# A nanobody against a condensation domain-containing protein

The surface this nanobody covered had two parts: a helical face bearing leucine, tyrosine and acidic side chains, and neighbouring loops with backbone available for hydrogen bonding. It belonged to a condensation domain-containing protein from Granulicella mallensis. All structures and binding changes described here were computed, and none was measured.

Target: MQQSAEKSIWIGMAAVKPRPGSETLSGSVSGAFVNVLTWASDSFEFREKAKELMDYLALDLIGVEDEEPLSERQKTGDMEPDITQIALEMKDNLRSIRYTTFHTWTETNA

Starting nanobody: EVQLLESGGGLVQPGGSLRLSCAASGRTSRIIAMGWFRQAPGKGREFVATIGWNSDSTYYGDSVKGRFTISRDNSKNTAYLQMNSLRAEDTAVYYCAAAGLNGYFSLDEEGFKYWGQGTQVTVSS

Backbone model:
Amino acid sequence: MQQSAEKSIWIGMAAVKPRPGSETLSGSVSGAFVNVLTWASDSFEFREKAKELMDYLALDLIGVEDEEPLSERQKTGDMEPDITQIALEMKDNLRSIRYTTFHTWTETNA
Amino acid sequence: EVQLLESGGGLVQPGGSLRLSCAASGRTSRIIAMGWFRQAPGKGREFVATIGWNSDSTYYGDSVKGRFTISRDNSKNTAYLQMNSLRAEDTAVYYCAAAGLNGYFSLDEEGFKYWGQGTQVTVSS
């Protein structure tokens, strides 16, 4: 019998902000939210992979919210079509980390 | 558009060294990471190395780890691949690649959006 933590696709929302000098997001952006999807066995591994992704993108990870197995998210019946397509693509690549469109904000309200 | 131009390929004896360069031009602010792939005759394209363009993150393929070093100089919009202890099996066309903000982090060609034309590295046996 296999004695290892079973991995599944997890989804969670990362809150990020640009690092000084980074051009990953436009220069007026002060922060963003983005969905992250990755193979993981628990929320700790999910958060570690989210951090790895954000380091690669030169973004500061501020927090992760609502991370859970994608199968649990699917039970609510409100998954976006692009999430479904991304998950299908991930079945063939256990090492990939995917992320969606950044939802950004600025502090231009001053 | 981002354009990538490789240089530094050539013929080298086993155990020797080469340094590849990849100069980026055009909309280089779109670059998130730079990397190298290679394709030997009759084989698929293999991941070699990648480096985050605004971070210190580096990743290497298993076959080159410990022998190859990727680096970057953002002031020149250039990534480098130092290849040491070269072997006959390193003979390939080496392609520079760059990742954009495309929703995908992976150590395969799908993680990279922009590609150079390739430079030949031949390790004579």

Numbering ran sequentially along each chain, without an antibody scheme. Every mutant was made from the best design so far and compared with it.

## 1. Phe105Leu

Phe105Leu, in the nanobody's CDR3, was predicted to weaken binding. The phenylalanine had rested against the target's Leu53, Tyr56 and Ile97, pairing backbones with Ile97. The mutant could not be placed reliably, but leucine probably filled this hydrophobic patch less well than a broad ring.

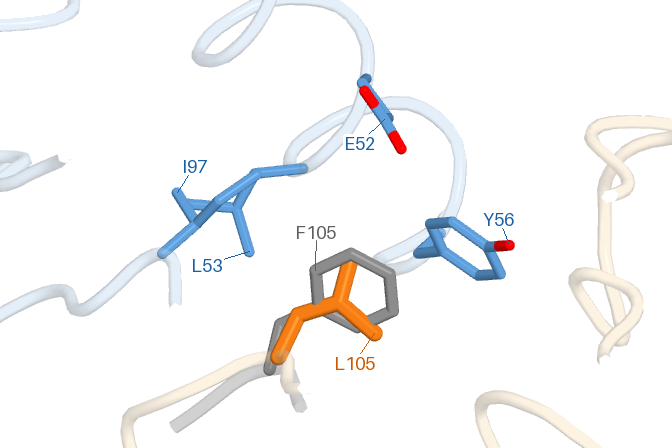
Phe105Leu beside target Glu52, Leu53, Tyr56 and Ile97, with the old side chain gray, the new one orange and target residues blue. In every panel, a dashed line is a polar contact in that particular model; the text goes by what most predictions agree on, which may be fewer bonds.

## 2. Gly103Asp

With Gly103Asp, also in CDR3, predicted affinity decreased. The glycine's backbone had hydrogen-bonded to the target's Arg98 and Tyr99. The new pose was uncertain, though a carboxylate so near those bonds may have been hard to accommodate.

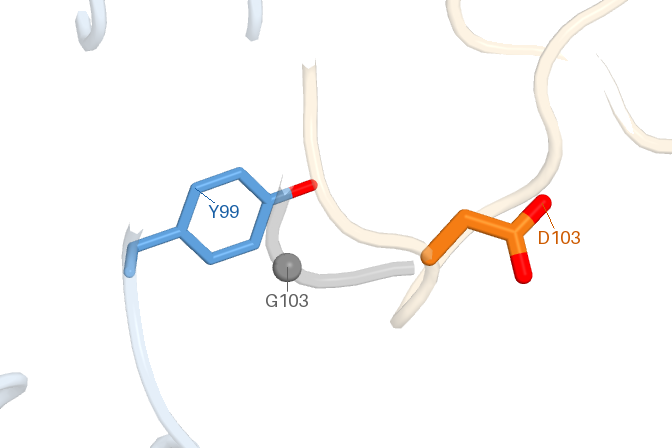
Gly103Asp, overlaid on the earlier pose, near target Tyr99.

## 3. Ser106Arg

Ser106Arg was predicted to weaken binding. This CDR3 serine had formed a hydrogen bond with the target's Asn93. No dependable pose emerged for arginine, which may have been too long for the site.

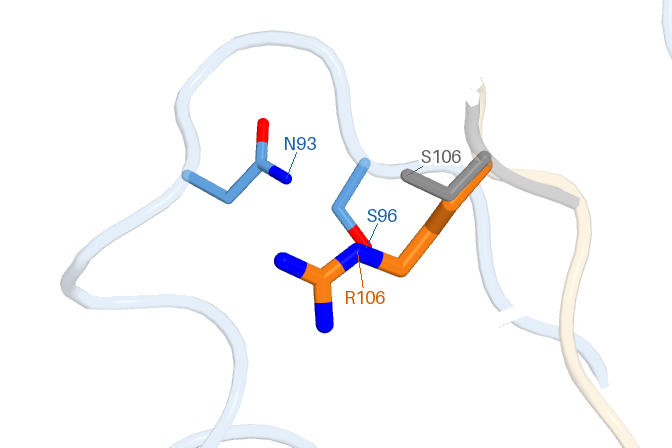
Ser106Arg near target Asn93 and Ser96.

## 4. Phe105Tyr

Phe105Tyr increased predicted affinity and was carried forward. Tyrosine preserved the ring's contacts and the backbone pairing, while adding packing and a hydrogen bond to the target's Glu52, plausibly through its hydroxyl. The nanobody's Ser106 also settled against target Ser96.

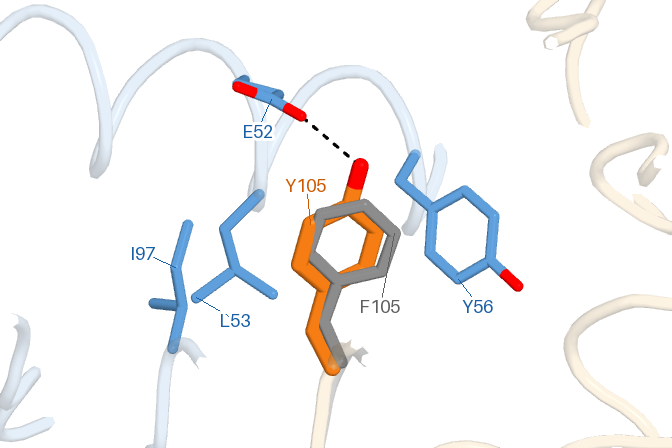
Phe105Tyr among target Glu52, Leu53, Tyr56 and Ile97.

## 5. Gly103Pro + Tyr104Trp

Gly103Pro + Tyr104Trp was predicted to weaken binding greatly. The nanobody's Tyr104 had bonded to target Asn93 and lain against Ser96 and Arg98. Proline lacks glycine's backbone NH, and tryptophan lacks tyrosine's hydroxyl. Either could have mattered, and the mutant's pose was unresolved.

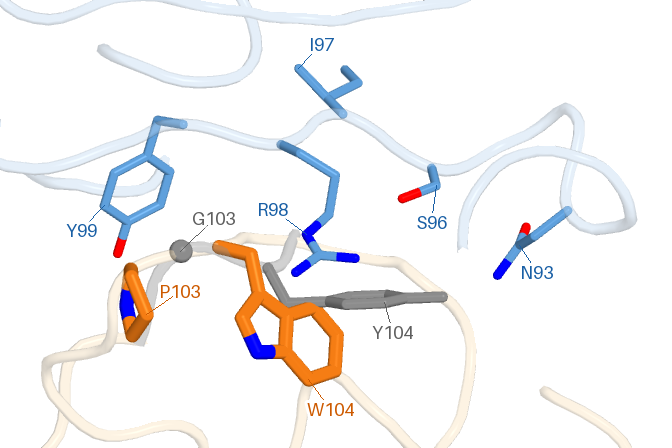
Gly103Pro + Tyr104Trp beside target Asn93 and Ser96 through Tyr99.

## 6. Ser57Pro

Ser57Pro, in CDR2, left predicted affinity essentially unchanged and was not kept. A hydrogen bond to the backbone of target Asp55 gave way to packing on that residue. Elsewhere, the nanobody's Ile32 met target Tyr56, and its Glu110 bonded to Asn93. Gains and losses apparently balanced.

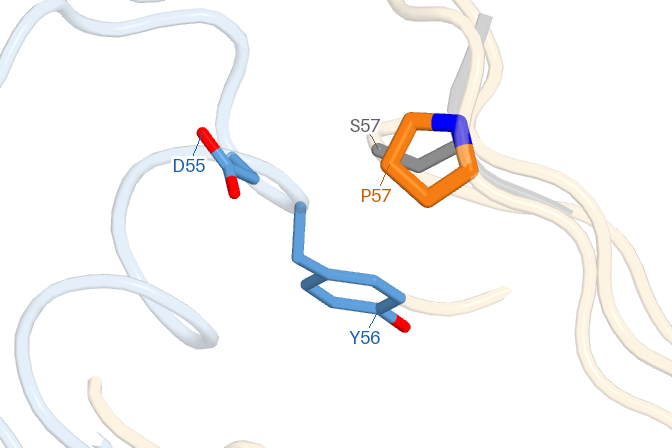
Ser57Pro near target Asp55 and Tyr56.

## 7. Gly52Ala + Ser57Pro

Gly52Ala + Ser57Pro was predicted to strengthen binding, and this CDR2 pair became the best design so far. Glycine had only grazed the target's Tyr56, whereas alanine's methyl group packed against it. The proline again lay on target Asp55, and Ile32 again reached Tyr56. Since proline alone had been neutral, the gain probably came from alanine, by itself or in cooperation with proline.

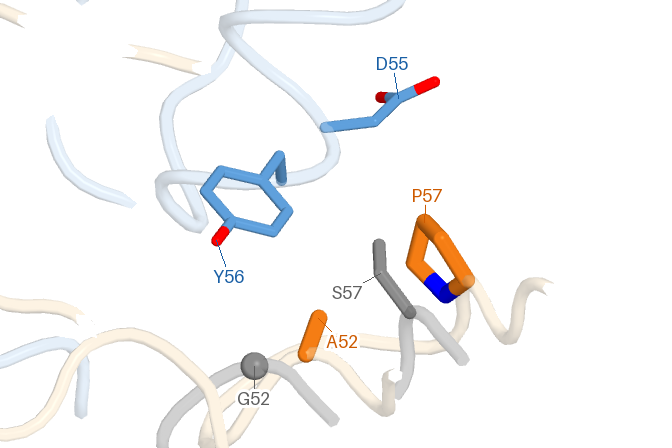
Gly52Ala + Ser57Pro beside target Asp55 and Tyr56.

## 8. Gly103Pro + Tyr105Glu

Predicted affinity fell steeply with Gly103Pro + Tyr105Glu. Proline again removed a backbone donor facing the target's Tyr99, while glutamate replaced the ring with a negative charge near hydrophobic residues and target Glu52. Both were plausible liabilities, but their effects were inseparable and the pose was unreliable.

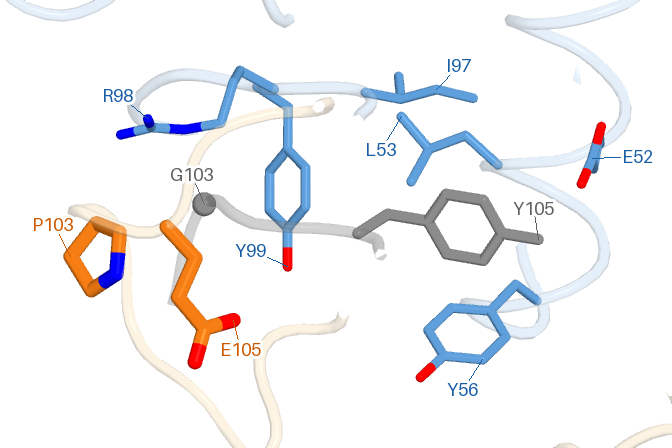
Gly103Pro + Tyr105Glu, overlaid on the earlier pose, with target Glu52, Leu53, Tyr56 and Ile97 through Tyr99.

## 9. Tyr105Phe

Tyr105Phe was predicted to strengthen binding and was retained. The ring still packed on target Glu52, Leu53, Tyr56 and Ile97, but the hydrogen bond to Glu52 disappeared, as did packing between the nanobody's Tyr59 and target Tyr56. These contacts did not explain the gain. The opposite swap had helped before CDR2 changed, so the hydroxyl's value seemed to depend on its surroundings.

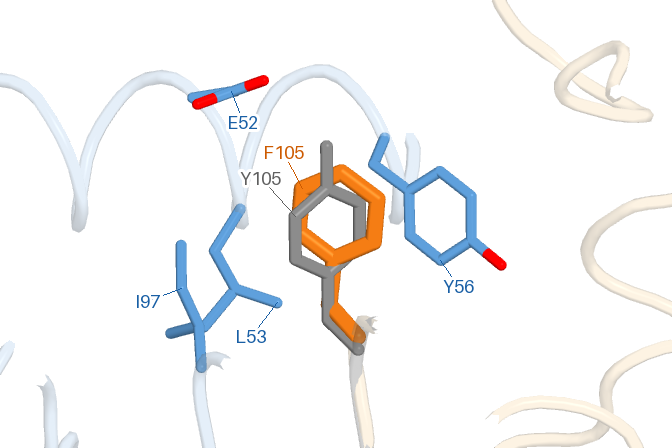
Tyr105Phe among target Glu52, Leu53, Tyr56 and Ile97.

## 10. Tyr104Ser

Tyr104Ser brought a large decrease in predicted affinity. By now the tyrosine had been hydrogen-bonding to the target's Glu89 and Arg98 and packing along Arg98. The mutant's placement was uncertain, but serine presumably offered a hydroxyl without the necessary reach or flat surface.

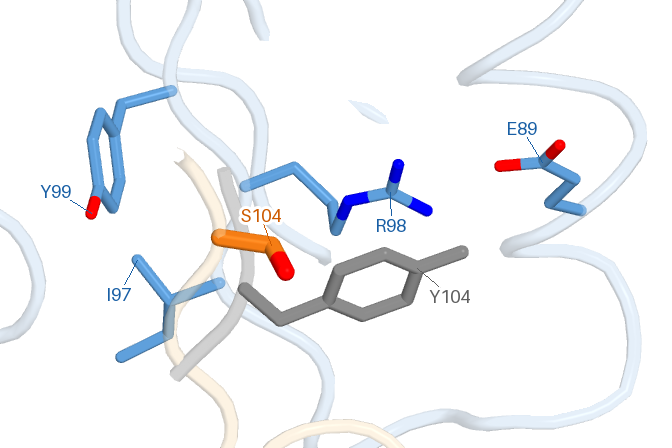
Tyr104Ser near target Glu89, Ile97, Arg98 and Tyr99.

## 11. Ser55Val

Ser55Val, in CDR2, was predicted to weaken binding sharply. Valine kept the serine's packing on target Ala58 but lost its hydrogen bond to the backbone of Asp55. That bond likely mattered more than extra hydrophobic bulk.

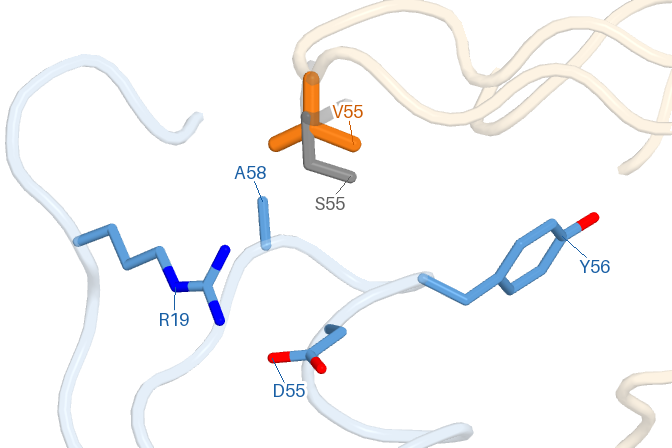
Ser55Val with target Arg19, Asp55, Tyr56 and Ala58.

## 12. Asn102Thr + Glu110Leu

For Asn102Thr + Glu110Leu, both in CDR3, predicted affinity decreased. Threonine preserved the bond from the nanobody's backbone to target Tyr99. Leucine lost glutamate's hydrogen bond to target Asn93 and found no lasting partner, although the nanobody's Tyr59 regained contact with Tyr56. The lost bond was a reasonable suspect, but neither mutation was tested alone.

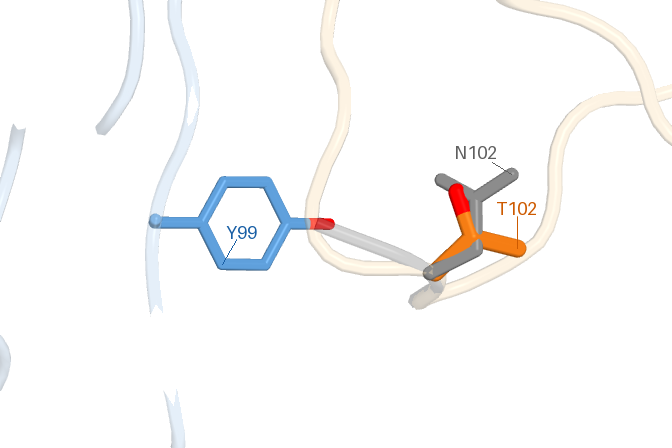
Asn102Thr near target Tyr99.

## 13. Gly103Tyr + Tyr104Ser

Gly103Tyr + Tyr104Ser was predicted to weaken binding. Tyr103 kept the backbone bonds and added packing on target Tyr99 and Thr100. Ser104 merely brushed the target loop, losing the bonds to Glu89 and Arg98, and the nanobody's Leu101 left target Thr24 and Leu57. The decrease was smaller than with Tyr104Ser alone, suggesting that the new ring partly compensated and that position 103 could hold a side chain.

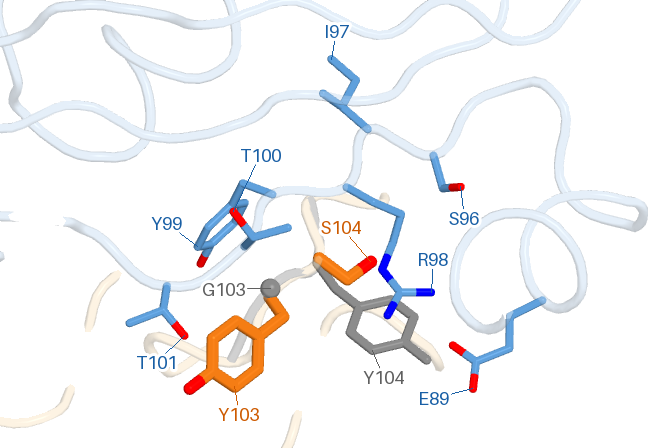
Gly103Tyr + Tyr104Ser with target Glu89 and Ser96 through Thr101.

## 14. Thr50Tyr

Thr50Tyr lowered predicted affinity substantially. This CDR2 threonine had made only glancing contact with the target's Tyr56. No trustworthy pose was found for the mutant, whose much larger ring may have crowded the interface.

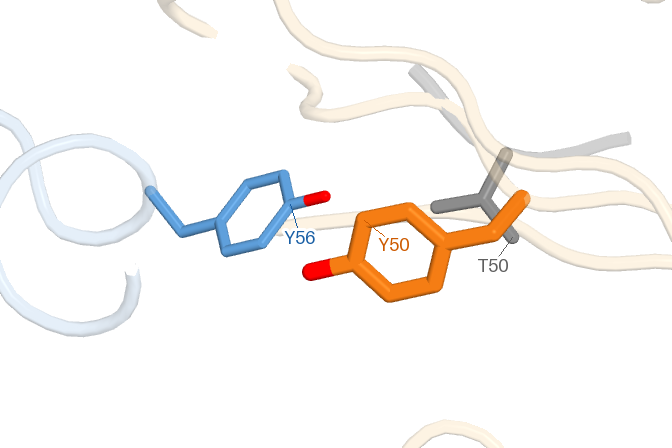
Thr50Tyr near target Tyr56.

## 15. Ser106Leu

Ser106Leu was predicted to weaken binding markedly. Serine had nestled against the target's Ser96, whereas leucine held no stable contact, and the nanobody's Glu110 lost its bond to Asn93. Together with the arginine result, this suggested a site suited to a small residue.

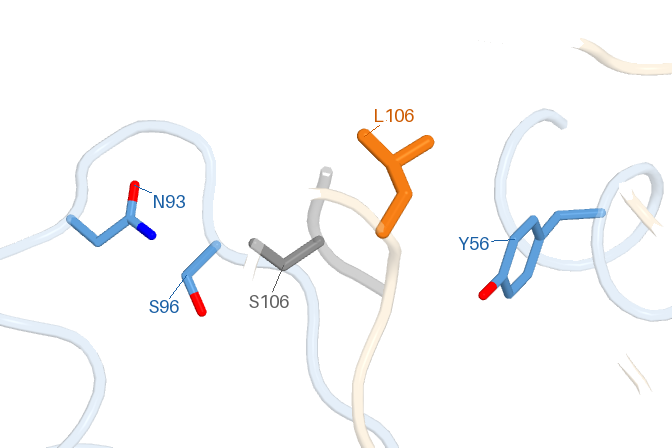
Ser106Leu with target Tyr56, Asn93 and Ser96.

## 16. Ser55Thr + Phe105Asn

A large drop in predicted affinity followed Ser55Thr + Phe105Asn. Threonine kept a hydroxyl but added a branch where serine had met target Asp55 and Ala58. Asparagine removed the ring from the hydrophobic patch. The earlier leucine result made the missing ring a likely contributor, but the pose was uncertain and the blame could not be divided.

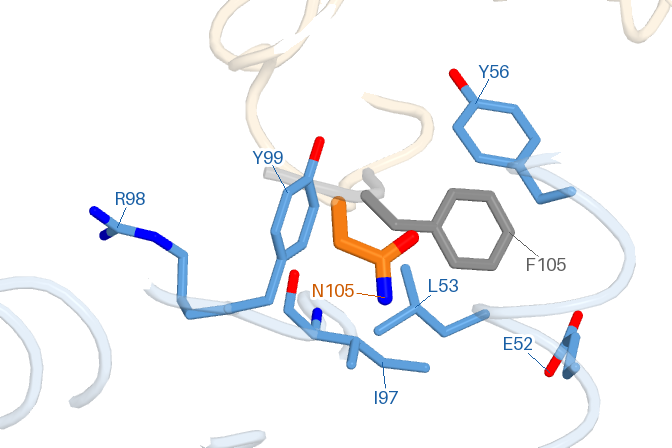
Phe105Asn, overlaid on the earlier pose, with target Glu52, Leu53, Tyr56 and Ile97 through Tyr99.

## What the predictions favored

The best design overall came from mutant 9 and differed from the start only by Gly52Ala + Ser57Pro. Its predicted affinity was far higher than the starting nanobody's, with moderate confidence in the modelled interface.

Final nanobody: EVQLLESGGGLVQPGGSLRLSCAASGRTSRIIAMGWFRQAPGKGREFVATIAWNSDPTYYGDSVKGRFTISRDNSKNTAYLQMNSLRAEDTAVYYCAAAGLNGYFSLDEEGFKYWGQGTQVTVSS

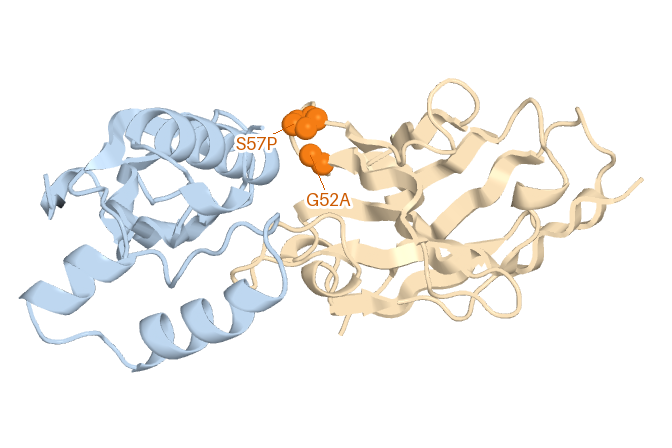
The final complex, with the target pale blue, the nanobody pale orange and the changed side chains as orange spheres.

The predictions favored an aromatic ring at nanobody position 105, against the target's Leu53, Tyr56 and Ile97, with phenylalanine preferred in the final setting. They also favored tyrosine at 104, reaching target Glu89 and Arg98, and a backbone at 102 and 103 able to bond with target Tyr99. Nanobody Ile32, Ala33 and Leu101 supplied hydrophobic packing, while Asp108 and Glu110 bonded to target Asn93.

Small side chains suited the other sites: serine at nanobody positions 55 and 106, and alanine at 52 alongside proline at 57. The predictions argued against bulk at 50 or 106, valine at 55, aspartate and probably proline at 103, and removing either ring at 104 or 105.